# Tuning a minibinder against a fungal Stn1 protein

The site on this target poses a problem of mixed chemistry. Hydrophobic side chains lie among basic and acidic ones, so a binder must cover nonpolar surface without stranding the charges beside it. The target is a protein from Tulasnellaceae fungi that contains the N-terminal domain of the CST complex subunit Stn1, and the binder is a helical miniprotein of 64 residues.

Target sequence: MPQQVEYARPTAISSIRSDQVGNKLRLAGRLLCYDNTTNLLLLSSGPSLDCVLVDITLCLAPRRTMPFLREEQVQIMVVGHLERMEERLPCPTLPPYSDPPEVDLSLVLRAILLDPVPELDLALWNASIVNHLPK

Starting binder: SFKKEILADLGFYPKEQEIILKLFDLKWNKYLKNPKKKDGKSELEAIEEILQSAIRTFFRKAFQ

In silico complex, binder last:
């Protein structure tokens, strides 16, 4: 049976909708917090409160850790599949005095690629998606 | 090839794959000329690391 290539569509975190469940997405955002007991991280779209849960279990290679996950506000590029959970996931704990995030705890991106992109211009990345330029 | 399959599984468009593979080739040639970087790694591990580096470079250039 032939295998179809599924492209990872560049998607703004603020634009994630339930009708994208099952799709492979490419996201960029700022790490707000990571919970190593659940392997969930909370990724922010930038200046807005819109966030998404990312499950990095598949990215955890036996041979190394990801030390950039300890860095506050590190910018991360993620590729993964959007999944809807039957039950709400536990939200990673935010730093003290954080604004409450806008996040759907029943949606999670199952990451297959996770890279720090510290020099990424997040505003430009989000703007290029609005202009419908596939990359 | 092994690299092309990885890039397809990650969902890169064909034009993106072409760019990443060119970046890989440049980085791989540099790696082969630098004996320090060969220490303690299998060829497969080196390929995976350099492909990851090429992917990061691609993201940096596209949205800088």
């Amino acid at each position: 049976m032939p295998q179809q290539v599924e492209y990872a569509r560049p998607t703004a975190i603020s634009s994630i909708r339930s009708d994208q469940v099952g799709n492979k997405l490419r996201l960029a955002g700022r790490l707000l917090c990571y919970d190593n007991t659940t392997n969930l991280l909370l990724l922010s779209s930038g200046p807005s409160l819109d966030c998404v849960l990312v499950d990095i279990t598949l990215c955890l290679a036996p041979r190394r850790t990801m030390p950039f996950l300890r860095e506050e506000q590190v910018q991360i590029m993620v590729v993964g599949h959007l999944e809807r959970m039957e039950e709400r996931l536990p939200c990673p704990t935010l730093p003290p005095y954080s604004d409450p995030p806008e996040v759907d705890l029943s949606l999670v991106l199952r990451a297959i690629l996770l890279d720090p992109v510290p020099e990424l211009d997040l505003a430009l990345w989000n703007a290029s998606i609005v202009n419908h330029l596939p990359k | 090839s092994f690299k092309k399959e990885i890039l397809a599984d990650l969902g890169f468009y064909p034009k993106e794959q072409e760019i990443i593979l060119k970046l890989f080739d440049l980085k791989w040639n540099k790696y082969l000329k630098n004996p320090k970087k060969k220490d303690g790694k299998s060829e497969l591990e080196a390929i995976e690391e350099i492909l990851q580096s090429a992917i990061r470079t691609f993201f940096r250039k596209a949205f800088q």

All structures and binding changes here are computed, not measured in the lab. Each variant is built on the running best and compared with it. Mutations always refer to the binder.

## The hydrophobic patch and its acidic edge

The first variant combines Leu10Ala, Phe12Glu, Glu49Arg and Arg60Lys. Leu10 rests on the target's Ile112, Phe12 lies against its Arg26, and Arg60 forms a salt bridge with its Glu119, while Glu49 has no consistent partner. This variant's predicted affinity sinks far below the running best, and it is dropped. No reliable complex emerges. Lost hydrophobic bulk is a plausible cause, but no single mutation can be blamed.

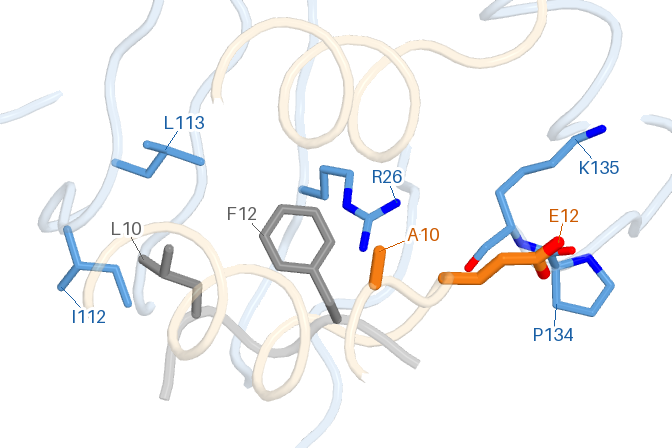
Leu10Ala and Phe12Glu overlaid on the earlier pose near the target's Arg26, Ile112 and Leu113, with old side chains gray, new ones orange and target residues blue. Only one of the repeated predictions is pictured each time, with dashes for its possible hydrogen bonds; a bond that most other predictions lack is treated as absent in the text.

Phe59Ala removes a ring that, from the third helix, covers the target's Met77, Leu113 and Val117. The predicted change in binding is a large decrease. The binder has no convincing pose, which suggests that the ring is an anchor a methyl group cannot replace.

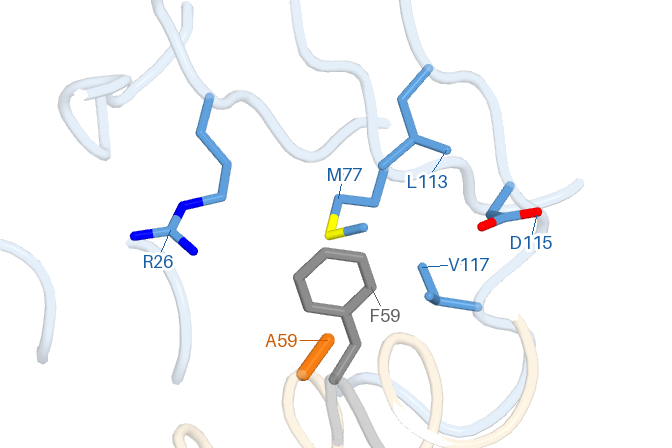
Phe59Ala beside the target's Met77, Leu113 and Val117.

Arg56Ser shortens a side chain that lies along the target's Asp115 and forms a salt bridge with it. Carrying this mutation, the modelled complex appears more stable, so it becomes the running best. Ser56 hydrogen-bonds to Asp115, and the binder's Phe59 now reaches that residue too, although Arg60 loses its salt bridge and Phe63 its backbone bond to the target's Asp121. A compact donor may let the helix sit more comfortably than a long, flexible arginine does.

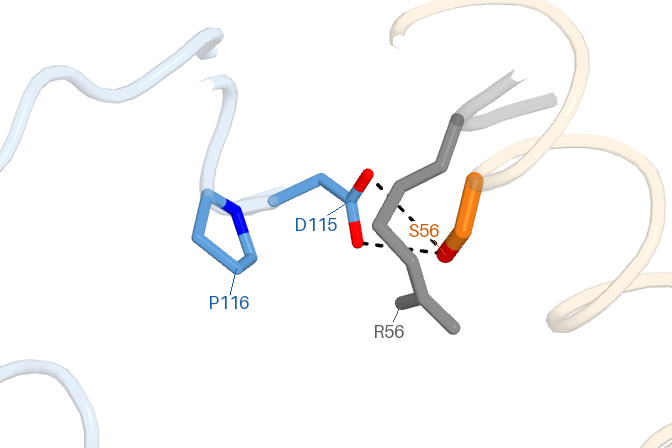
Arg56Ser beside the target's Asp115 and Pro116.

## The first helix, its loop and the facing third helix

Gly11Asp adds a side chain to a loop residue whose backbone hydrogen-bonds to that of the target's Ala8. The variant is predicted to bind much worse. Its placement on the target becomes uncertain. Glycine can adopt backbone angles that strain other residues and needs little room, and either property could matter here.

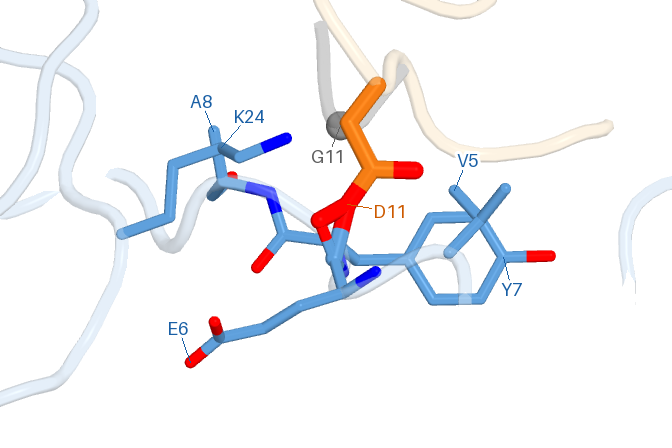
Gly11Asp near the target's Tyr7, Ala8 and Lys24.

Glu49Asp trims one methylene from a third-helix residue that makes no lasting contact with the target. The variant's computed affinity rises above the running best, and the mutation is kept. Asp49 forms a salt bridge with the target's Arg63. Since the charge is unchanged, the gain likely comes from where the shorter side chain holds its carboxylate.

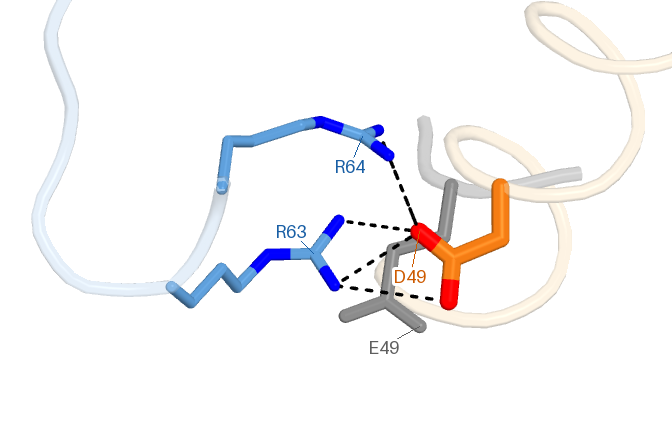
Glu49Asp beside the target's Arg63 and Arg64.

Leu10Gly strips away the side chain that rests on the target's Ile112. Computed binding falls sharply, and no dependable pose remains. Glycine offers no side chain to bury and also tends to loosen helices, so both the interface and the first helix may suffer.

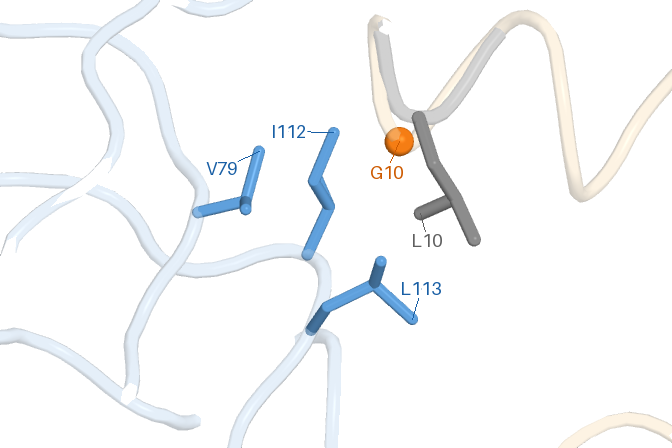
Leu10Gly near the target's Val79, Ile112 and Leu113.

Ile55Leu swaps in an isomer at a position that only grazes the target's Leu113. With this mutation, the modelled complex appears far less stable than the running best. Leu55 grazes the same residue, so the contacts do not explain the loss. Isoleucine's shape may matter within the binder itself.

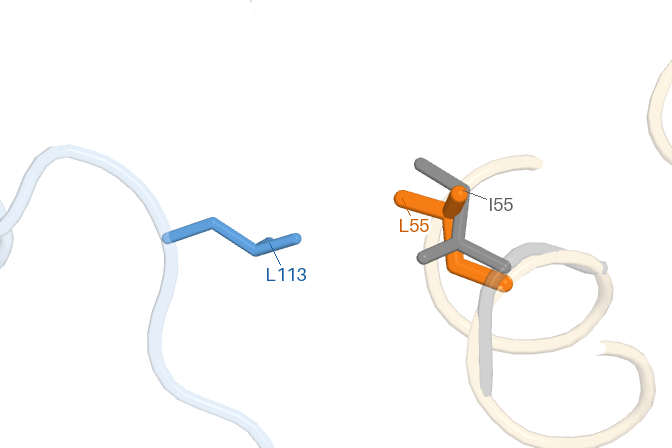
Ile55Leu beside the target's Leu113.

Asp9Glu lengthens an acidic residue whose backbone hydrogen-bonds to the target's Lys24. The variant is expected to bind about equally well and is not adopted. Glu9 keeps the bond, which makes sense for an interaction that does not use the side chain.

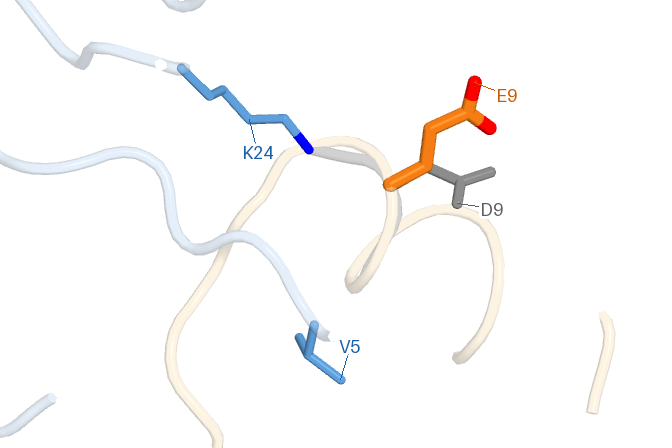
Asp9Glu near the target's Val5 and Lys24.

Leu10Val puts a smaller, beta-branched residue in place of the leucine against the target's Ile112. The variant's predicted affinity drops far below the running best. Val10 touches the target's Val79 and Leu113 instead, and the binder's Glu45 and Asp49 both lose contact with the target's Arg63. Hydrophobicity alone seems insufficient: this position apparently needs reach, and a poor fit may disturb distant contacts.

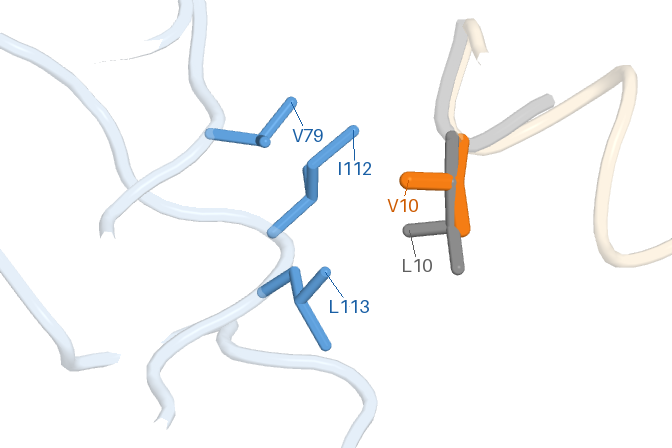
Leu10Val among the target's Val79, Ile112 and Leu113.

## Around the target's Leu113 and Asp115

Ser56Ala removes the hydroxyl that bonds to the target's Asp115. The predicted effect is a decrease in binding, so serine stays. Ala56 only brushes Asp115, and the binder's Glu45 leaves the target's Arg63. Serine's advantage over arginine therefore seems to involve its hydrogen bond as well as its size.

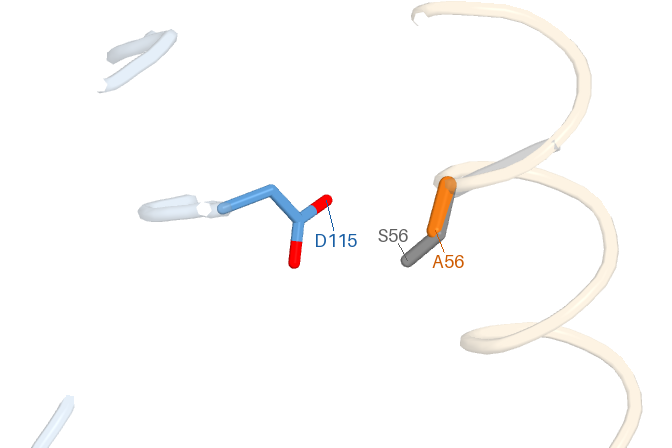
Ser56Ala beside the target's Asp115.

Gln52Tyr replaces another hydrogen-bond partner of the target's Asp115 with an aromatic residue. Carrying it, the modelled complex appears more stable, and this is the new running best. Tyr52 lies against the target's Arg64 and Leu113, while the binder's Arg60 gains contact with the target's Pro118. A broad ring suits both an arginine and a leucine as neighbors, and the surface it covers likely outweighs the lost bond.

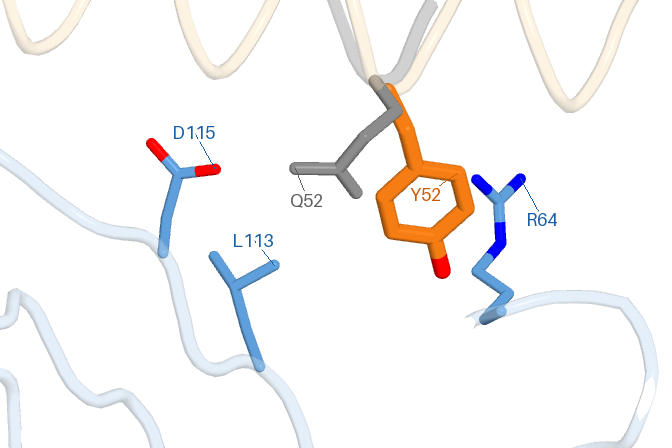
Gln52Tyr among the target's Arg64, Leu113 and Asp115.

The next variant combines Ala8Asn, Asp9Glu, Leu10Phe and Ser56His. Beforehand, the binder's Ala8 skims the target's Glu6 and Lys24, Asp9 bonds through its backbone to Lys24, Leu10 rests on Ile112 and Leu113, and Ser56 bonds to Asp115. The variant is predicted to bind better, and all four mutations are carried forward.

Asn8 meets the target's Val5, while Glu9 and Phe10 keep their predecessors' partners. His56 both leans on Asp115 and hydrogen-bonds to it, adding a bond to the backbone of the target's Pro116. The binder's Arg60 trades Pro118 for its earlier salt bridge with Glu119. Fuller packing at position 10 and a rigid donor at 56 are plausible contributors, but neither is tested alone.

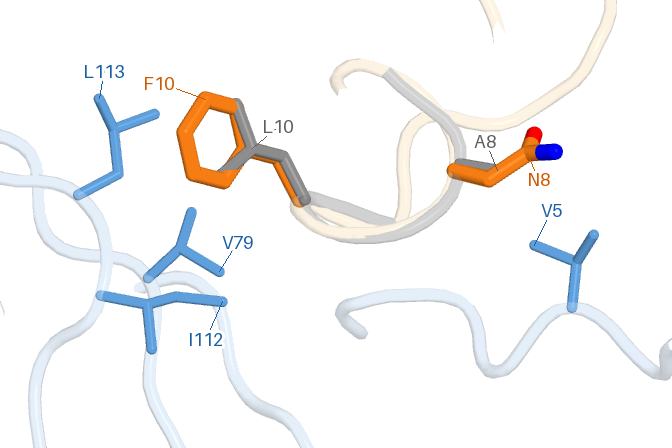
Leu10Phe and Ala8Asn near the target's Val5, Val79, Ile112 and Leu113.

## The loops and the length of the third helix

Gly11Leu places a hydrophobic side chain where the loop pairs with the backbone of the target's Ala8. The variant's computed affinity falls far below the running best, and no trustworthy pose is found. Because aspartate fares similarly, the obstacle is likely space or backbone geometry rather than polarity.

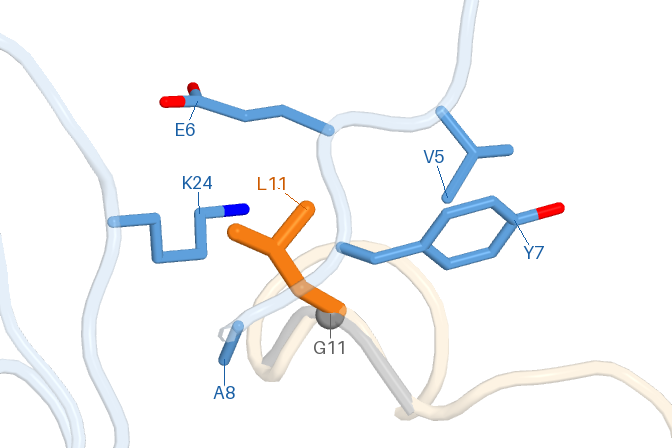
Gly11Leu overlaid on the earlier pose near the target's Tyr7, Ala8 and Lys24.

Phe58Arg, Phe59Tyr, Arg60Ala and Phe63Gly together alter the binder's C-terminal end. Phe58 has no regular partner, Phe59 covers the target's Met77, Leu113 and Asp115, Arg60 pairs with its Glu119, and Phe63 rests on its Leu120 and Trp125. The computed outcome is a decrease in binding, and the set is discarded.

Arg58 also finds no partner. Tyr59 keeps Met77 and hydrogen-bonds to the target's Arg26, while the binder's Phe12 picks up Leu113. Ala60 and Gly63 make only glancing contacts. The lost salt bridge and ring packing may outweigh the new bond, though the effects cannot be separated.

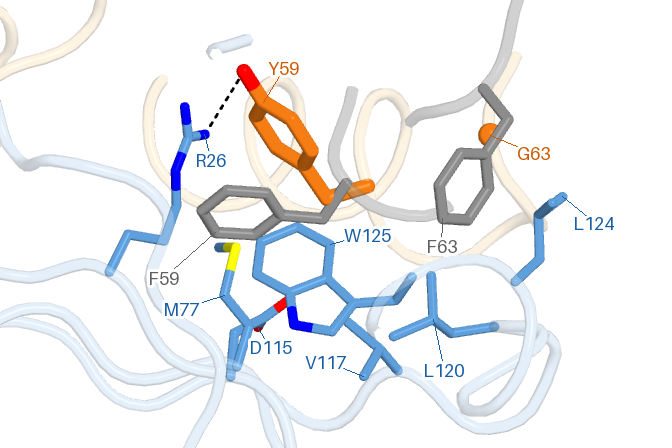
Phe59Tyr and Phe63Gly near the target's Arg26, Met77, Leu120 and Trp125.

Lys41Leu removes a positive charge from a loop close to the target's Arg63. With it, the modelled complex appears as stable as the running best, which stays unchanged. Leu41 hardly meets Arg63. The binder's Phe63 regains its backbone bond to the target's Asp121, but Glu45 loses a salt bridge with Arg63, perhaps cancelling any relief from repulsion.

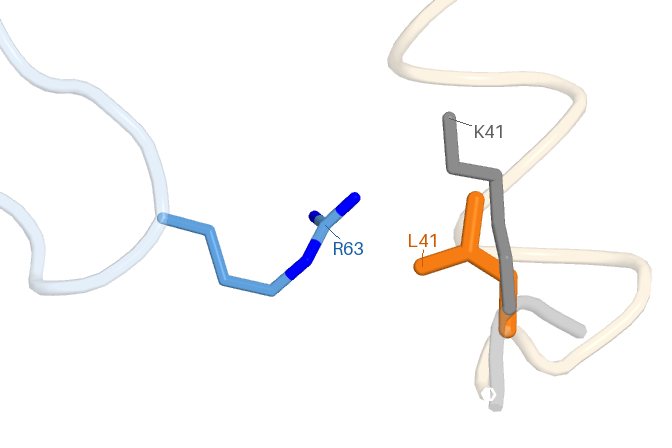
Lys41Leu beside the target's Arg63.

Phe12Tyr adds a hydroxyl to the ring lying against the target's Arg26. The variant is expected to bind far worse. It has no well-defined pose to show why, but the ring's tip may sit where a hydroxyl lacks room or a bonding partner.

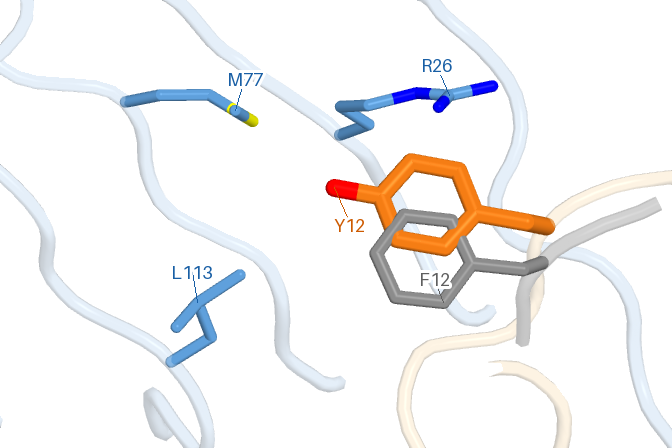
Phe12Tyr near the target's Arg26, Met77 and Leu113.

Phe10Gln puts a polar side chain in place of the ring on the target's Ile112 and Leu113. The variant's predicted affinity falls below the running best. Gln10 still touches both residues and hydrogen-bonds to the backbone of Ile112. Its length may preserve some of the fit that the short replacements lose, but an amide likely suits this nonpolar surface less well than a ring.

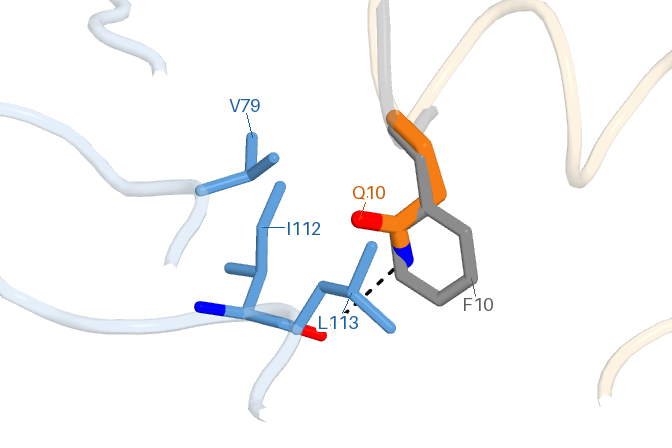
Phe10Gln among the target's Val79, Ile112 and Leu113.

Ile55Asn makes a polar residue of the isoleucine that grazes the target's Leu113. The predicted change in binding is a decrease. Asn55 has no persistent contact with the target. Losing so light a touch explains little, and leucine keeps it yet fares poorly, again hinting at a role in the binder's own packing.

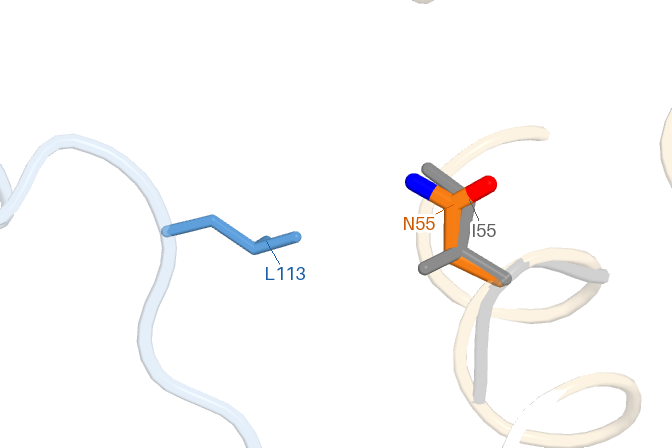
Ile55Asn beside the target's Leu113.

Phe63Tyr adds a hydroxyl to the ring resting on the target's Leu120 and Trp125. Carrying it, the modelled complex appears about as stable as the running best, so phenylalanine stays. Tyr63 keeps both contacts, reaches the target's Met77, hydrogen-bonds to its Arg26 and pairs with the backbone of its Asp121. The cost of pulling polar groups out of water may offset these additions.

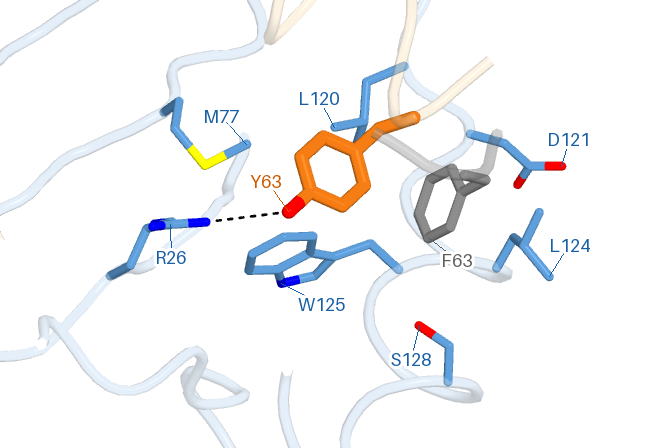
Phe63Tyr near the target's Arg26, Met77, Leu120, Asp121 and Trp125.

## The interface as a whole

The best design overall differs from the start by Ala8Asn, Asp9Glu, Leu10Phe, Glu49Asp, Gln52Tyr and Arg56His, the last reached by way of serine. It is predicted to bind far better than the starting binder, with a confidently modelled interface.

Final binder: SFKKEILNEFGFYPKEQEIILKLFDLKWNKYLKNPKKKDGKSELEAIEDILYSAIHTFFRKAFQ

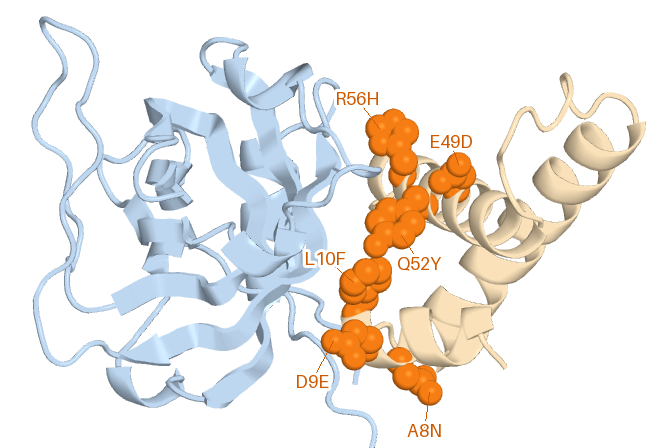
The whole final complex, with the target pale blue, the binder pale orange and side chains that differ from the start shown as orange spheres.

For this target, the predictions favor large hydrophobic side chains across the nonpolar patch: the binder's Phe10 on the target's Ile112 and Leu113, Tyr52 on Leu113 and Arg64, and Phe59 on Met77 and Leu113. Position 63 accepts either phenylalanine or tyrosine against the target's Leu120 and Trp125.

Around the patch, they favor well-placed polar groups. Position 56 prefers a donor shorter than arginine, such as serine or histidine, for the target's Asp115. Aspartate at 49, joined by the binder's Glu45 and Glu48, meets the basic pair Arg63 and Arg64 on the target. The binder's Glu16 and Arg60 pair with the target's Arg26 and Glu119, though neither is tested alone.

The predictions also favor keeping the binder's Gly11, Phe12 and Ile55. They argue against a side chain at 11, a ring hydroxyl at 12, small or polar residues at 10, and alanine at 56 or 59.